# Side-chain replacements in a minibinder against a KOW domain-containing protein

The target was a KOW domain-containing protein from a Poribacteria bacterium.

Target sequence: MTEQSRLSIGDEVLIITGADDENTGVLVGSNEDTVNERMLYTVKIENRLWVGPANRVFSTGTTAEDARELLREYEAKQSDELLVQQAQREEEERRLTEAEDVEEAEPTEE

Starting minibinder sequence: QDYYFVPVDSPESAFVKELERYGEGGASEALFLGFLSYLEYVINNPDASEEEKEEARELYERFLRLYEEWRRRRRRRQ

This is the structural model for those sequences.
């Protein structure tokens, strides 16, 4: 697995801009998106600015194939973390329900 | 789509209209900050001409005012 290099303002970078699309440009900024809790990079590509998530931005030593694999790995990790969080909530609810049932389960004659 | 393109030579009014298409969430703020970051990069780039730097400074001041106005409107709804 190719590790992502550290990036600095002014570096030329590779950007995965779409499913079969990639570009190179100059990294000109980074900003936090506090609403979506992610880092965004700003890259100048000719006369356009690309603004997007940091996980689509790589050093030019990274091939497009390797960059796409890293992006897929990141996306899979995010999905796994979400599933783990949901499972933990469901287990907590089950524990609380079981504790309540044991205390009040036997029988109510009314 | 989780990314955006913006022309570097857009007029302020066209730029604001493009940002309004993406909504008022964090993406819109990130586009403002991204464009301001680009202008700051040009201002601080020793290889940029003095003409380029002066144009970037003028745009930076104007876009910073647009960003602050946009942020005030967004804050009122929160």
């Amino acid at each position: 697995m190719t590790e992502q290099s550290r990036l600095s303002i002014g570096d030329e970078v590779l950007i995965i801009t779409g499913a079969d699309d990639e570009n190179t440009g100059v990294l000109v900024g980074s900003n936090e998106d506090t609403v979506n809790e992610r880092m965004l990079y700003t890259v100048k590509i000719e006369n356009r600015l690309w603004v997007g998530p940091a996980n689509r931005v790589f050093s030019t030593g990274t091939t497009a194939e390797d960059a796409r694999e890293l992006l897929r790995e990141y996306e899979a990790k995010q999905s796994d973390e979400l599933l783990v969080q949901q499972a933990q909530r469901e287990e907590e609810e089950r524990r609380l329900t079981e504790a309540e049932d044991v205390e009040e389960a036997e029988p109510t004659e009314e | 789509q989780d990314y955006y393109f913006v022309p570097v030579d857009s007029p302020e009014s066209a730029f604001v209209k493009e940002l309004e298409r993406y909504g008022e969430g964090g993406a819109s703020e990130a586009l403002f900050l991204g464009f301001l970051s680009y202008l700051e990069y040009v201002i601080n780039n020793p290889d940029a001409s003095e003409e380029e730097k002066e144009e970037a400074r003028e745009l930076y001041e104007r876009f910073l005012r647009l960003y602050e106005e946009w942020r005030r409107r967004r804050r009122r709804r929160q």

All structures and outcomes described here were predicted by computation, and none came from a laboratory measurement.

## Round 1: Y4E, A30F, F35I and S37L

Together, Y4E, A30F, F35I and S37L were predicted to be a large loss for binding relative to the starting design. In the binder's second helix, Ser37 had formed a hydrogen bond with target Asn31. Leucine, lacking a hydroxyl, instead lay against target Gly29, Ser30 and Asn31. Phe30 pressed more closely against target Leu40 and Val51 than alanine had, while position 35 still only grazed target Leu49. In the binder's strand, Glu4 kept the backbone hydrogen bond to target Val51, but nearby Asp2 lost its salt bridge to target Arg56.

The added nonpolar contact evidently did not compensate for the other changes, though no single replacement could be blamed. The starting design remained the running best.

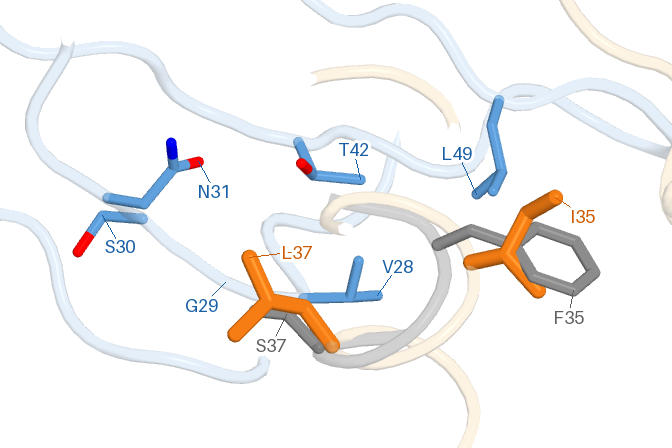
S37L and F35I are shown with target Val28 to Asn31, Thr42 and Leu49, with old side chains in gray, new ones in orange and target residues in blue. Only one of the repeated predictions is pictured each time, with dashes for its possible hydrogen bonds; the text follows the consensus of the predictions, so the two can differ.

## Round 2: V6L

The predicted effect of V6L, relative to the running best, was to improve binding. Val6, in the binder's strand, had engaged target Leu49 through a hydrogen bond between their backbones. Leucine preserved that bond and also packed against Leu49. Its side chain is one carbon longer and branches farther from the backbone, which probably let it reach a hydrophobic neighbour without disturbing the strand pairing. V6L was carried forward.

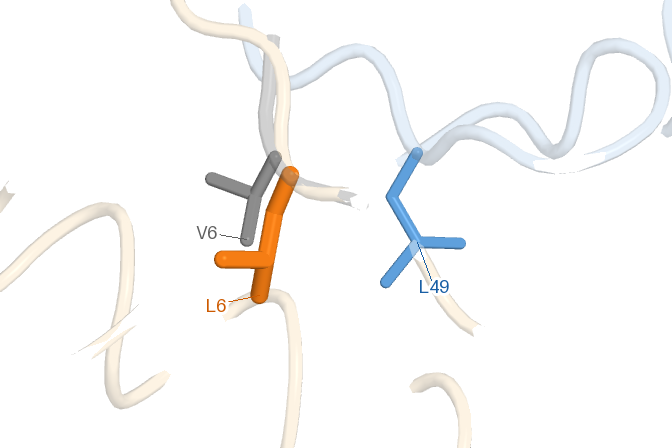
V6L is shown beside target Leu49.

## Round 3: V8L

With V8L, the modelled affinity for the target rose above that of the running best. Val8, in the loop following the binder's strand, had made a backbone hydrogen bond to target Asn47 and rested against Asn47, Arg48 and Leu49. Leucine retained all of this and extended to target Lys44. Lysine and arginine carry hydrocarbon stems beneath their charged tips, so a fuller nonpolar fit against this patch was a plausible source of the gain. Leu8 joined Leu6 in the running best.

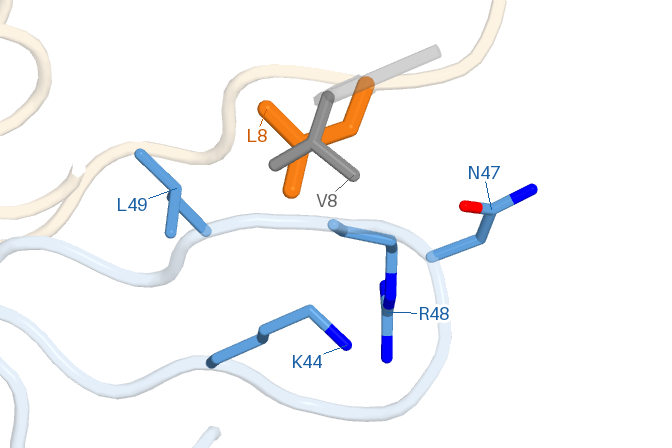
V8L is shown among target Lys44, Asn47, Arg48 and Leu49.

## Round 4: Y3E, Y4R, L33M and S37F

Given Y3E, Y4R, L33M and S37F, the variant was expected to fall far short of the running best in binding the target. Tyr3, in the binder's opening loop, had hydrogen-bonded to the backbone of target Thr17 and lain against Thr17, Trp50 and Arg56. Glutamate kept only the Trp50 contact, while Arg4 maintained the backbone bond to target Val51. In the second helix, Met33 lost leucine's hold on target Asn31, and Phe37 covered target Gly29 to Asn31 without serine's hydrogen bond. Binder Asp2 also switched its salt bridge from target Arg56 to Arg38, and binder Tyr38 left target Val28.

Loss of the aromatic ring at position 3 and of the bonds to Asn31 could each have contributed. The variant was discarded.

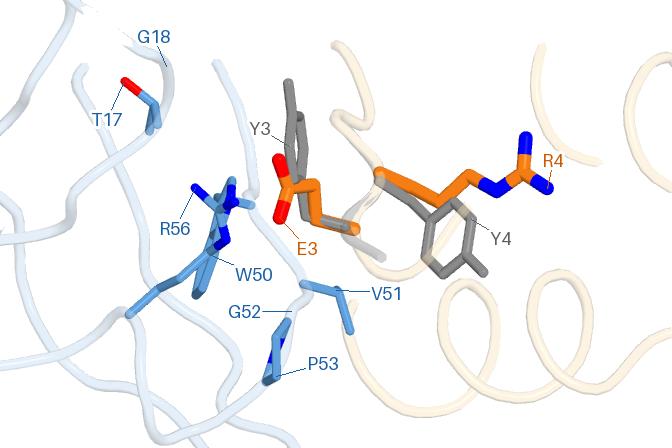
Y3E and Y4R are shown near target Thr17, Trp50, Val51, Pro53 and Arg56.

## Round 5: E29Q

E29Q was computed to be binding-neutral. Glu29, in the binder's second helix, had no persistent contact with the target. The uncharged glutamine settled against target Val35, and binder Asp2 gained a backbone hydrogen bond to target Arg38. These additions apparently counted for little, and the running best kept Glu29.

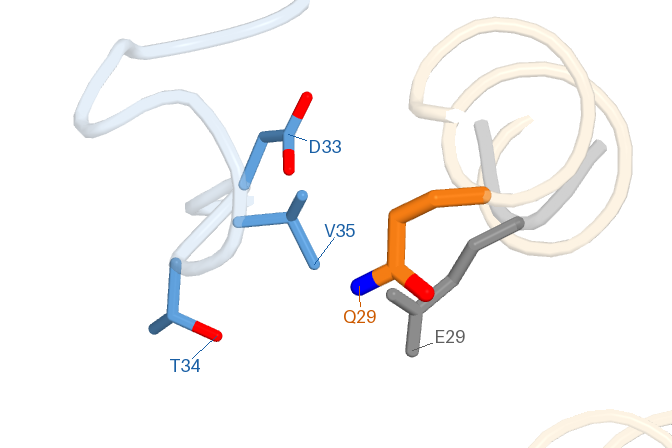
E29Q is shown beside target Asp33, Thr34 and Val35.

## Round 6: L6M, L8V, A30K and L31D

Relative to the running best, the combination of L6M, L8V, A30K and L31D sharply reduced predicted binding. Binder Met6 lost the bond and packing with target Leu49 and merely brushed Asn47, and Val8 made no lasting contact. Binder Tyr4 lost its backbone bond to target Val51, while Asp2 and Tyr3 lost their links to target Arg56 and Thr17, respectively. In the second helix, Lys30 lay against target Leu40 and Val51 and hydrogen-bonded to the Val51 backbone. Binder position 31 stayed off the target.

Valine at position 8 had been well seated in the starting design, so it was unlikely to explain the detached strand alone. Lys30 may have competed with the strand for Val51, or Asp31 may have unsettled the binder's fold. None of the replacements was kept.

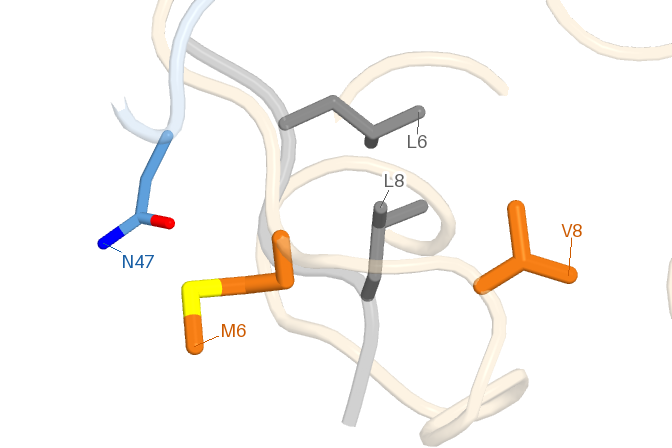
L8V and L6M are shown near target Asn47, with the old binder laid onto the new pose.

## Round 7: K17R

K17R neither raised nor lowered the predicted affinity appreciably. Position 17, in the binder's first helix, had no steady contact with the target as either lysine or arginine, and the exchange conserved its positive charge. Binder Leu8 lost its contact with target Lys44 at no evident cost, suggesting that this contact was not the whole benefit of V8L. The running best was unchanged.

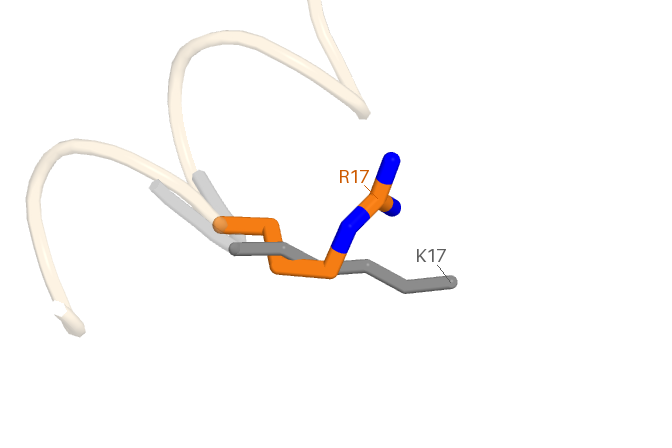
K17R is shown with no target residue close enough to be drawn.

## Round 8: L8R

With L8R, the binder was expected to bind far less well than the running best. Leu8 had nestled among target Lys44, Asn47, Arg48 and Leu49. Arginine touched only Asn47 and lost the backbone hydrogen bond to it, and binder Asp2 lost its salt bridge to target Arg56. A long, positively charged side chain was probably ill suited to a site flanked by lysine and arginine, where both valine and leucine had fitted. Leu8 was retained.

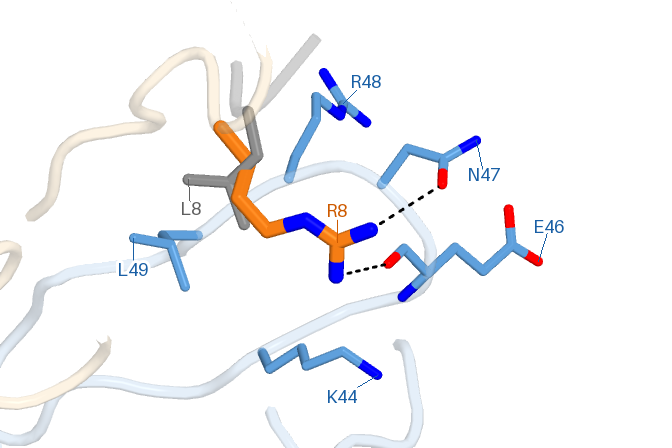
L8R is shown with target Lys44, Glu46, Asn47, Arg48 and Leu49.

## Round 9: Y41R

Y41R was a large predicted loss for binding. Tyr41, in the binder's second helix, had spanned target Ile9 and Val28, whereas arginine reached only Val28. Both target residues are hydrophobic, and a broad aromatic ring presumably covered them better than a flexible, charged chain could. This single replacement showed that a position well away from the strand in sequence also mattered, and Tyr41 stayed.

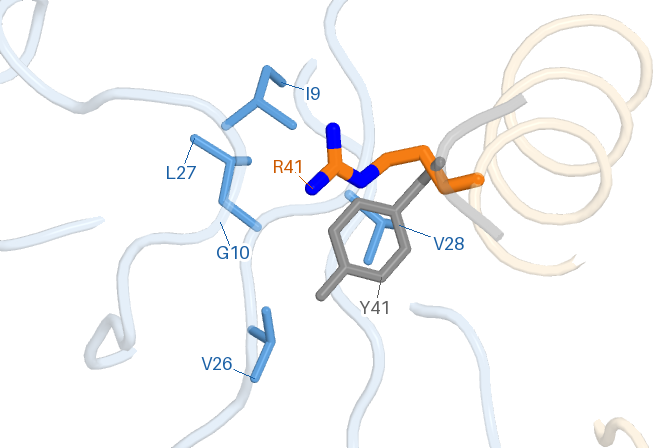
Y41R is shown with target Ile9, Gly10 and Val26 to Val28.

## Round 10: D2G

Compared with the running best, D2G did essentially nothing to modelled binding. Asp2, near the binder's N-terminus, had touched target Pro53 and formed the salt bridge with Arg56. Glycine gave up both and made a backbone hydrogen bond to target Arg38. Either the new bond compensated or the salt bridge was worth little, as is common for charge pairs exposed to water. Its disappearance in earlier rounds was therefore unlikely to have been the main cause of those losses. D2G was not adopted in this round.

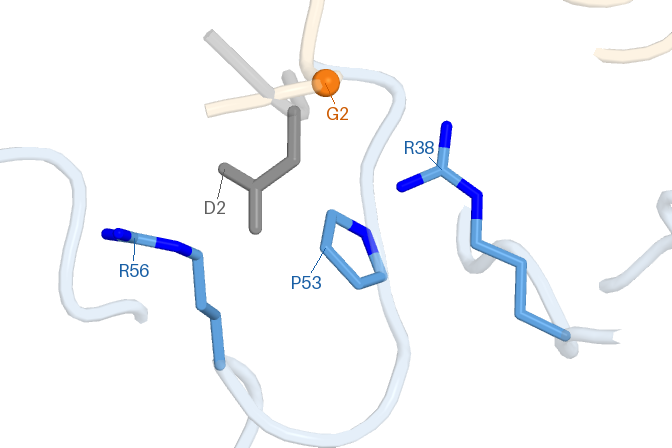
D2G is shown with target Arg38, Pro53 and Arg56.

## Round 11: D2E, F5P, L6F and L8F

D2E, F5P, L6F and L8F together lowered the computed affinity far below that of the running best. In the binder's strand, Phe5 had lain against target Arg48 and Trp50, but proline only skimmed Asn47. The backbone pairing slipped out of register: Glu2 took over the bond to target Val51 from Tyr4, and Phe6 bonded to target Asn47 instead of Leu49. Phe8 had no stable contact, and binder Tyr3 lost its bond to target Thr17 and its contact with Arg56.

Proline lacks a backbone amide hydrogen and fits poorly in most strands, making it a reasonable suspect, although its effect was not isolated. The variant was set aside.

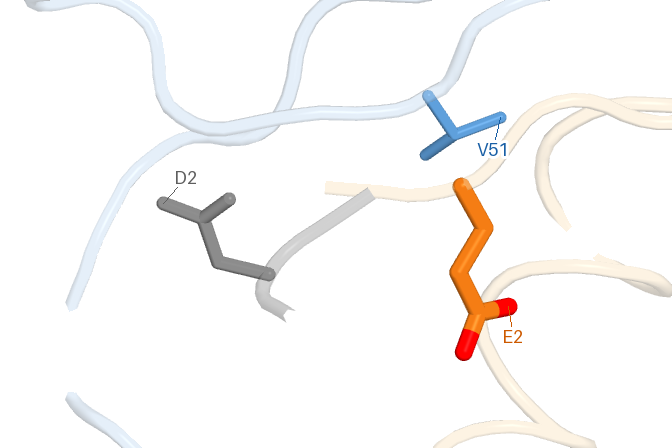
D2E is shown beside target Val51, with the old binder laid onto the new pose.

## Round 12: D2N, Y3L, Y4F and L6K

The variant carrying D2N, Y3L, Y4F and L6K was expected to bind much more weakly than the running best. The binder's N-terminal segment again shifted along the target. Asn2 assumed Tyr3's former hydrogen bond to the backbone of target Thr17, Leu3 replaced position 4 as the partner of target Val51, and both Asn2 and Phe4 lay against target Thr17 and Trp50. Lys6 lost the bond and packing that leucine had made with target Leu49.

A charged residue plausibly suited that hydrophobic neighbour poorly, but the altered register could have arisen from any of the replacements. None was carried forward.

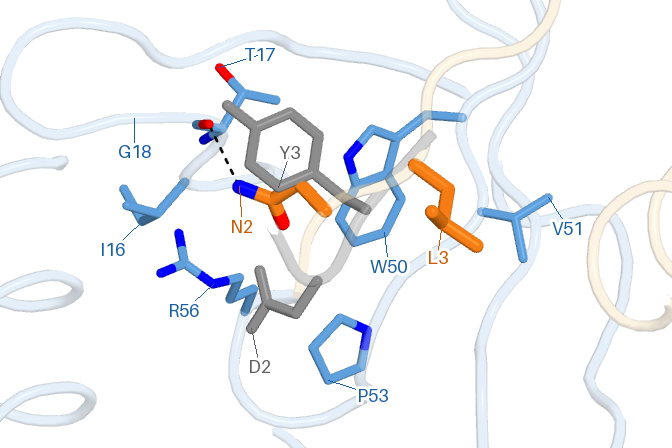
Y3L and D2N are shown near target Thr17, Trp50, Val51, Pro53 and Arg56.

## Round 13: D2E, L6F, L8F and L33E

The set of D2E, L6F, L8F and L33E was predicted to be a heavy loss for binding. Binder Glu2 preserved the salt bridge to target Arg56, but Phe6 and Phe8 lost the leucines' backbone bonds and packing, and only grazed target Asn47. In the second helix, Glu33 still touched target Asn31 but lacked the earlier backbone hydrogen bond, and Ser37 lost its own bond to that residue. Binder Tyr3 also left target Arg56.

Positions 6 and 8 were dislodged here without the proline of round 11, which suggested that the paired phenylalanines were too bulky, although L33E may have contributed. The running best stood.

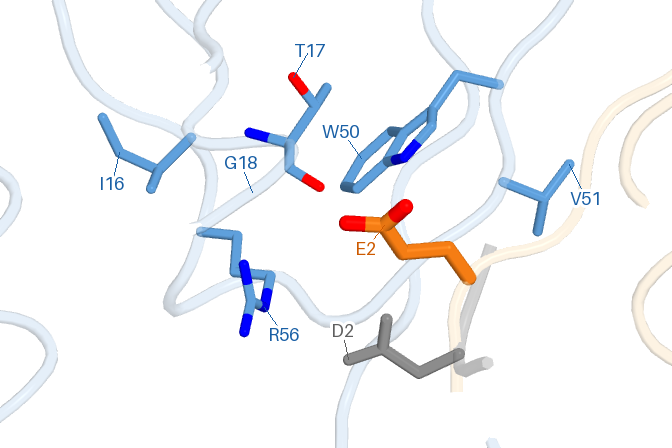
D2E is shown near target Thr17, Trp50, Val51 and Arg56, with the old binder laid onto the new pose.

## Round 14: D2G, G25P, E29Q and R74Y

The computed effect of D2G, G25P, E29Q and R74Y was to improve binding over the running best. Gly2 again exchanged aspartate's contacts for a backbone bond to target Arg38. The other positions, previously without steady contacts, converged on a target loop. In the binder's second helix, Pro25 lightly touched target Val35, while Gln29 lay against Val35 and hydrogen-bonded to the Thr34 side chain and the backbones of Thr34 and Val35. Tyr74, in the third helix, also packed against Val35.

D2G and E29Q had each been neutral alone, so the gain probably required G25P, R74Y or cooperation among the replacements. The rigid proline and the aromatic ring may have helped position the loop for glutamine's amide. All four were carried forward.

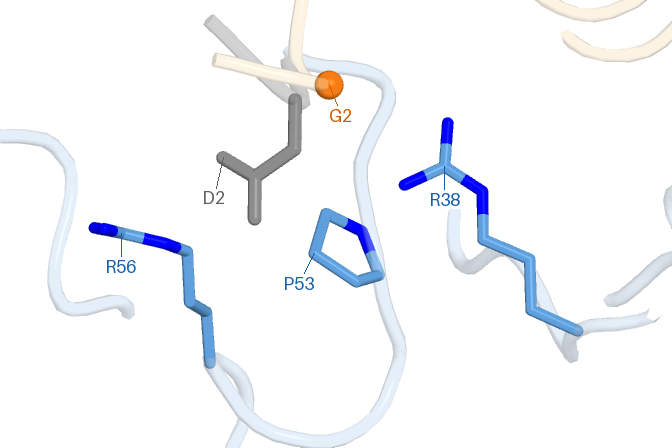
D2G is shown with target Arg38, Pro53 and Arg56.

## Round 15: D9M

D9M left the modelled affinity about level with that of the running best. Position 9, in the binder loop just beyond Leu8, made only glancing contact with target Asn47 as either aspartate or methionine. The hydrophobic side chain apparently found nothing further to cover, and Asp9 was kept.

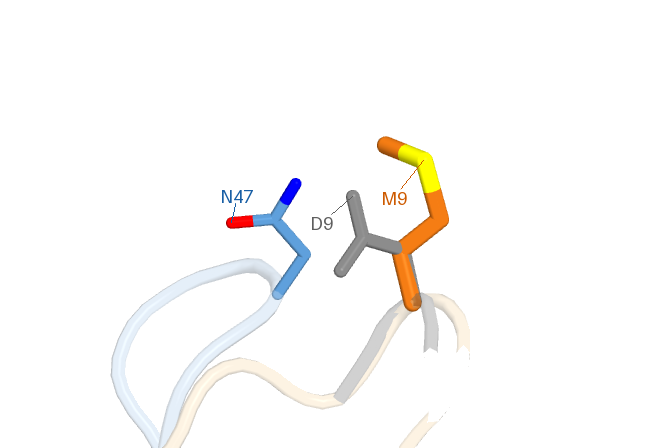
D9M is shown beside target Asn47.

## Round 16: G2V, F5M, Y41D and Y74S

Given G2V, F5M, Y41D and Y74S, the variant was expected to trail the running best by a wide margin. Its position on the target could not be predicted reliably, so no new contacts could be assigned. Besides replacing Gly2, whose backbone had bonded to target Arg38, the set removed three binder rings: Phe5 from target Thr17, Arg48 and Trp50, Tyr41 from target Ile9 and Val28, and Tyr74 from target Val35. Weakening separate patches at once plausibly explained the result, and Y41D echoed round 9 in placing a charge against hydrophobic residues. The variant was not adopted.

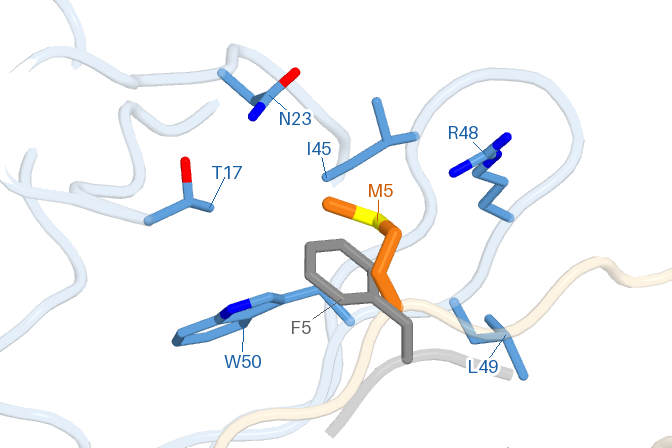
F5M is shown with target Thr17, Asn23, Ile45, Arg48, Leu49 and Trp50.

## The final design

The best design overall came from round 14 and carried D2G, V6L, V8L, G25P, E29Q and R74Y. It was predicted to bind far better than the starting design, with a confidently modelled interface.

Final sequence: QGYYFLPLDSPESAFVKELERYGEPGASQALFLGFLSYLEYVINNPDASEEEKEEARELYERFLRLYEEWRRRYRRRQ

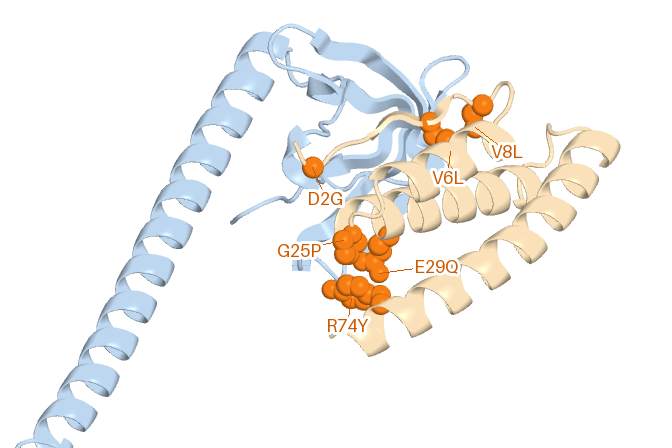
The final complex is shown with the target in pale blue, the binder in pale orange and the side chains that differ from the start as orange spheres.

## What the target wants from a binder

The predictions favored a binder strand held in register, with the backbones of positions 4, 6 and 8 bonded to target Val51, Leu49 and Asn47, respectively. Leucine was preferred over valine at both 6 and 8, the gains best supported by single replacements. Aromatic residues at 3 and 5 covered target Trp50 and its neighbours, though neither was tested alone.

In the second helix, the predictions favored tyrosine at 41 over target Ile9 and Val28. The best design also retained Tyr38 against target Val28, Lys44 and Leu49, and Leu33 and Ser37 against target Asn31. Gln29, accompanied by Pro25 and Tyr74, added a hold on target Thr34 and Val35. Binder positions 2, 9 and 17 tolerated the single replacements tried, and the salt bridge to target Arg56 was dispensable.

The predictions most clearly disfavored arginine at binder position 8 or 41. On the weaker evidence of combined replacements, they also argued against proline or lysine within the strand at 5 and 6, respectively, paired phenylalanines at 6 and 8, and bulky nonpolar residues in place of Ser37.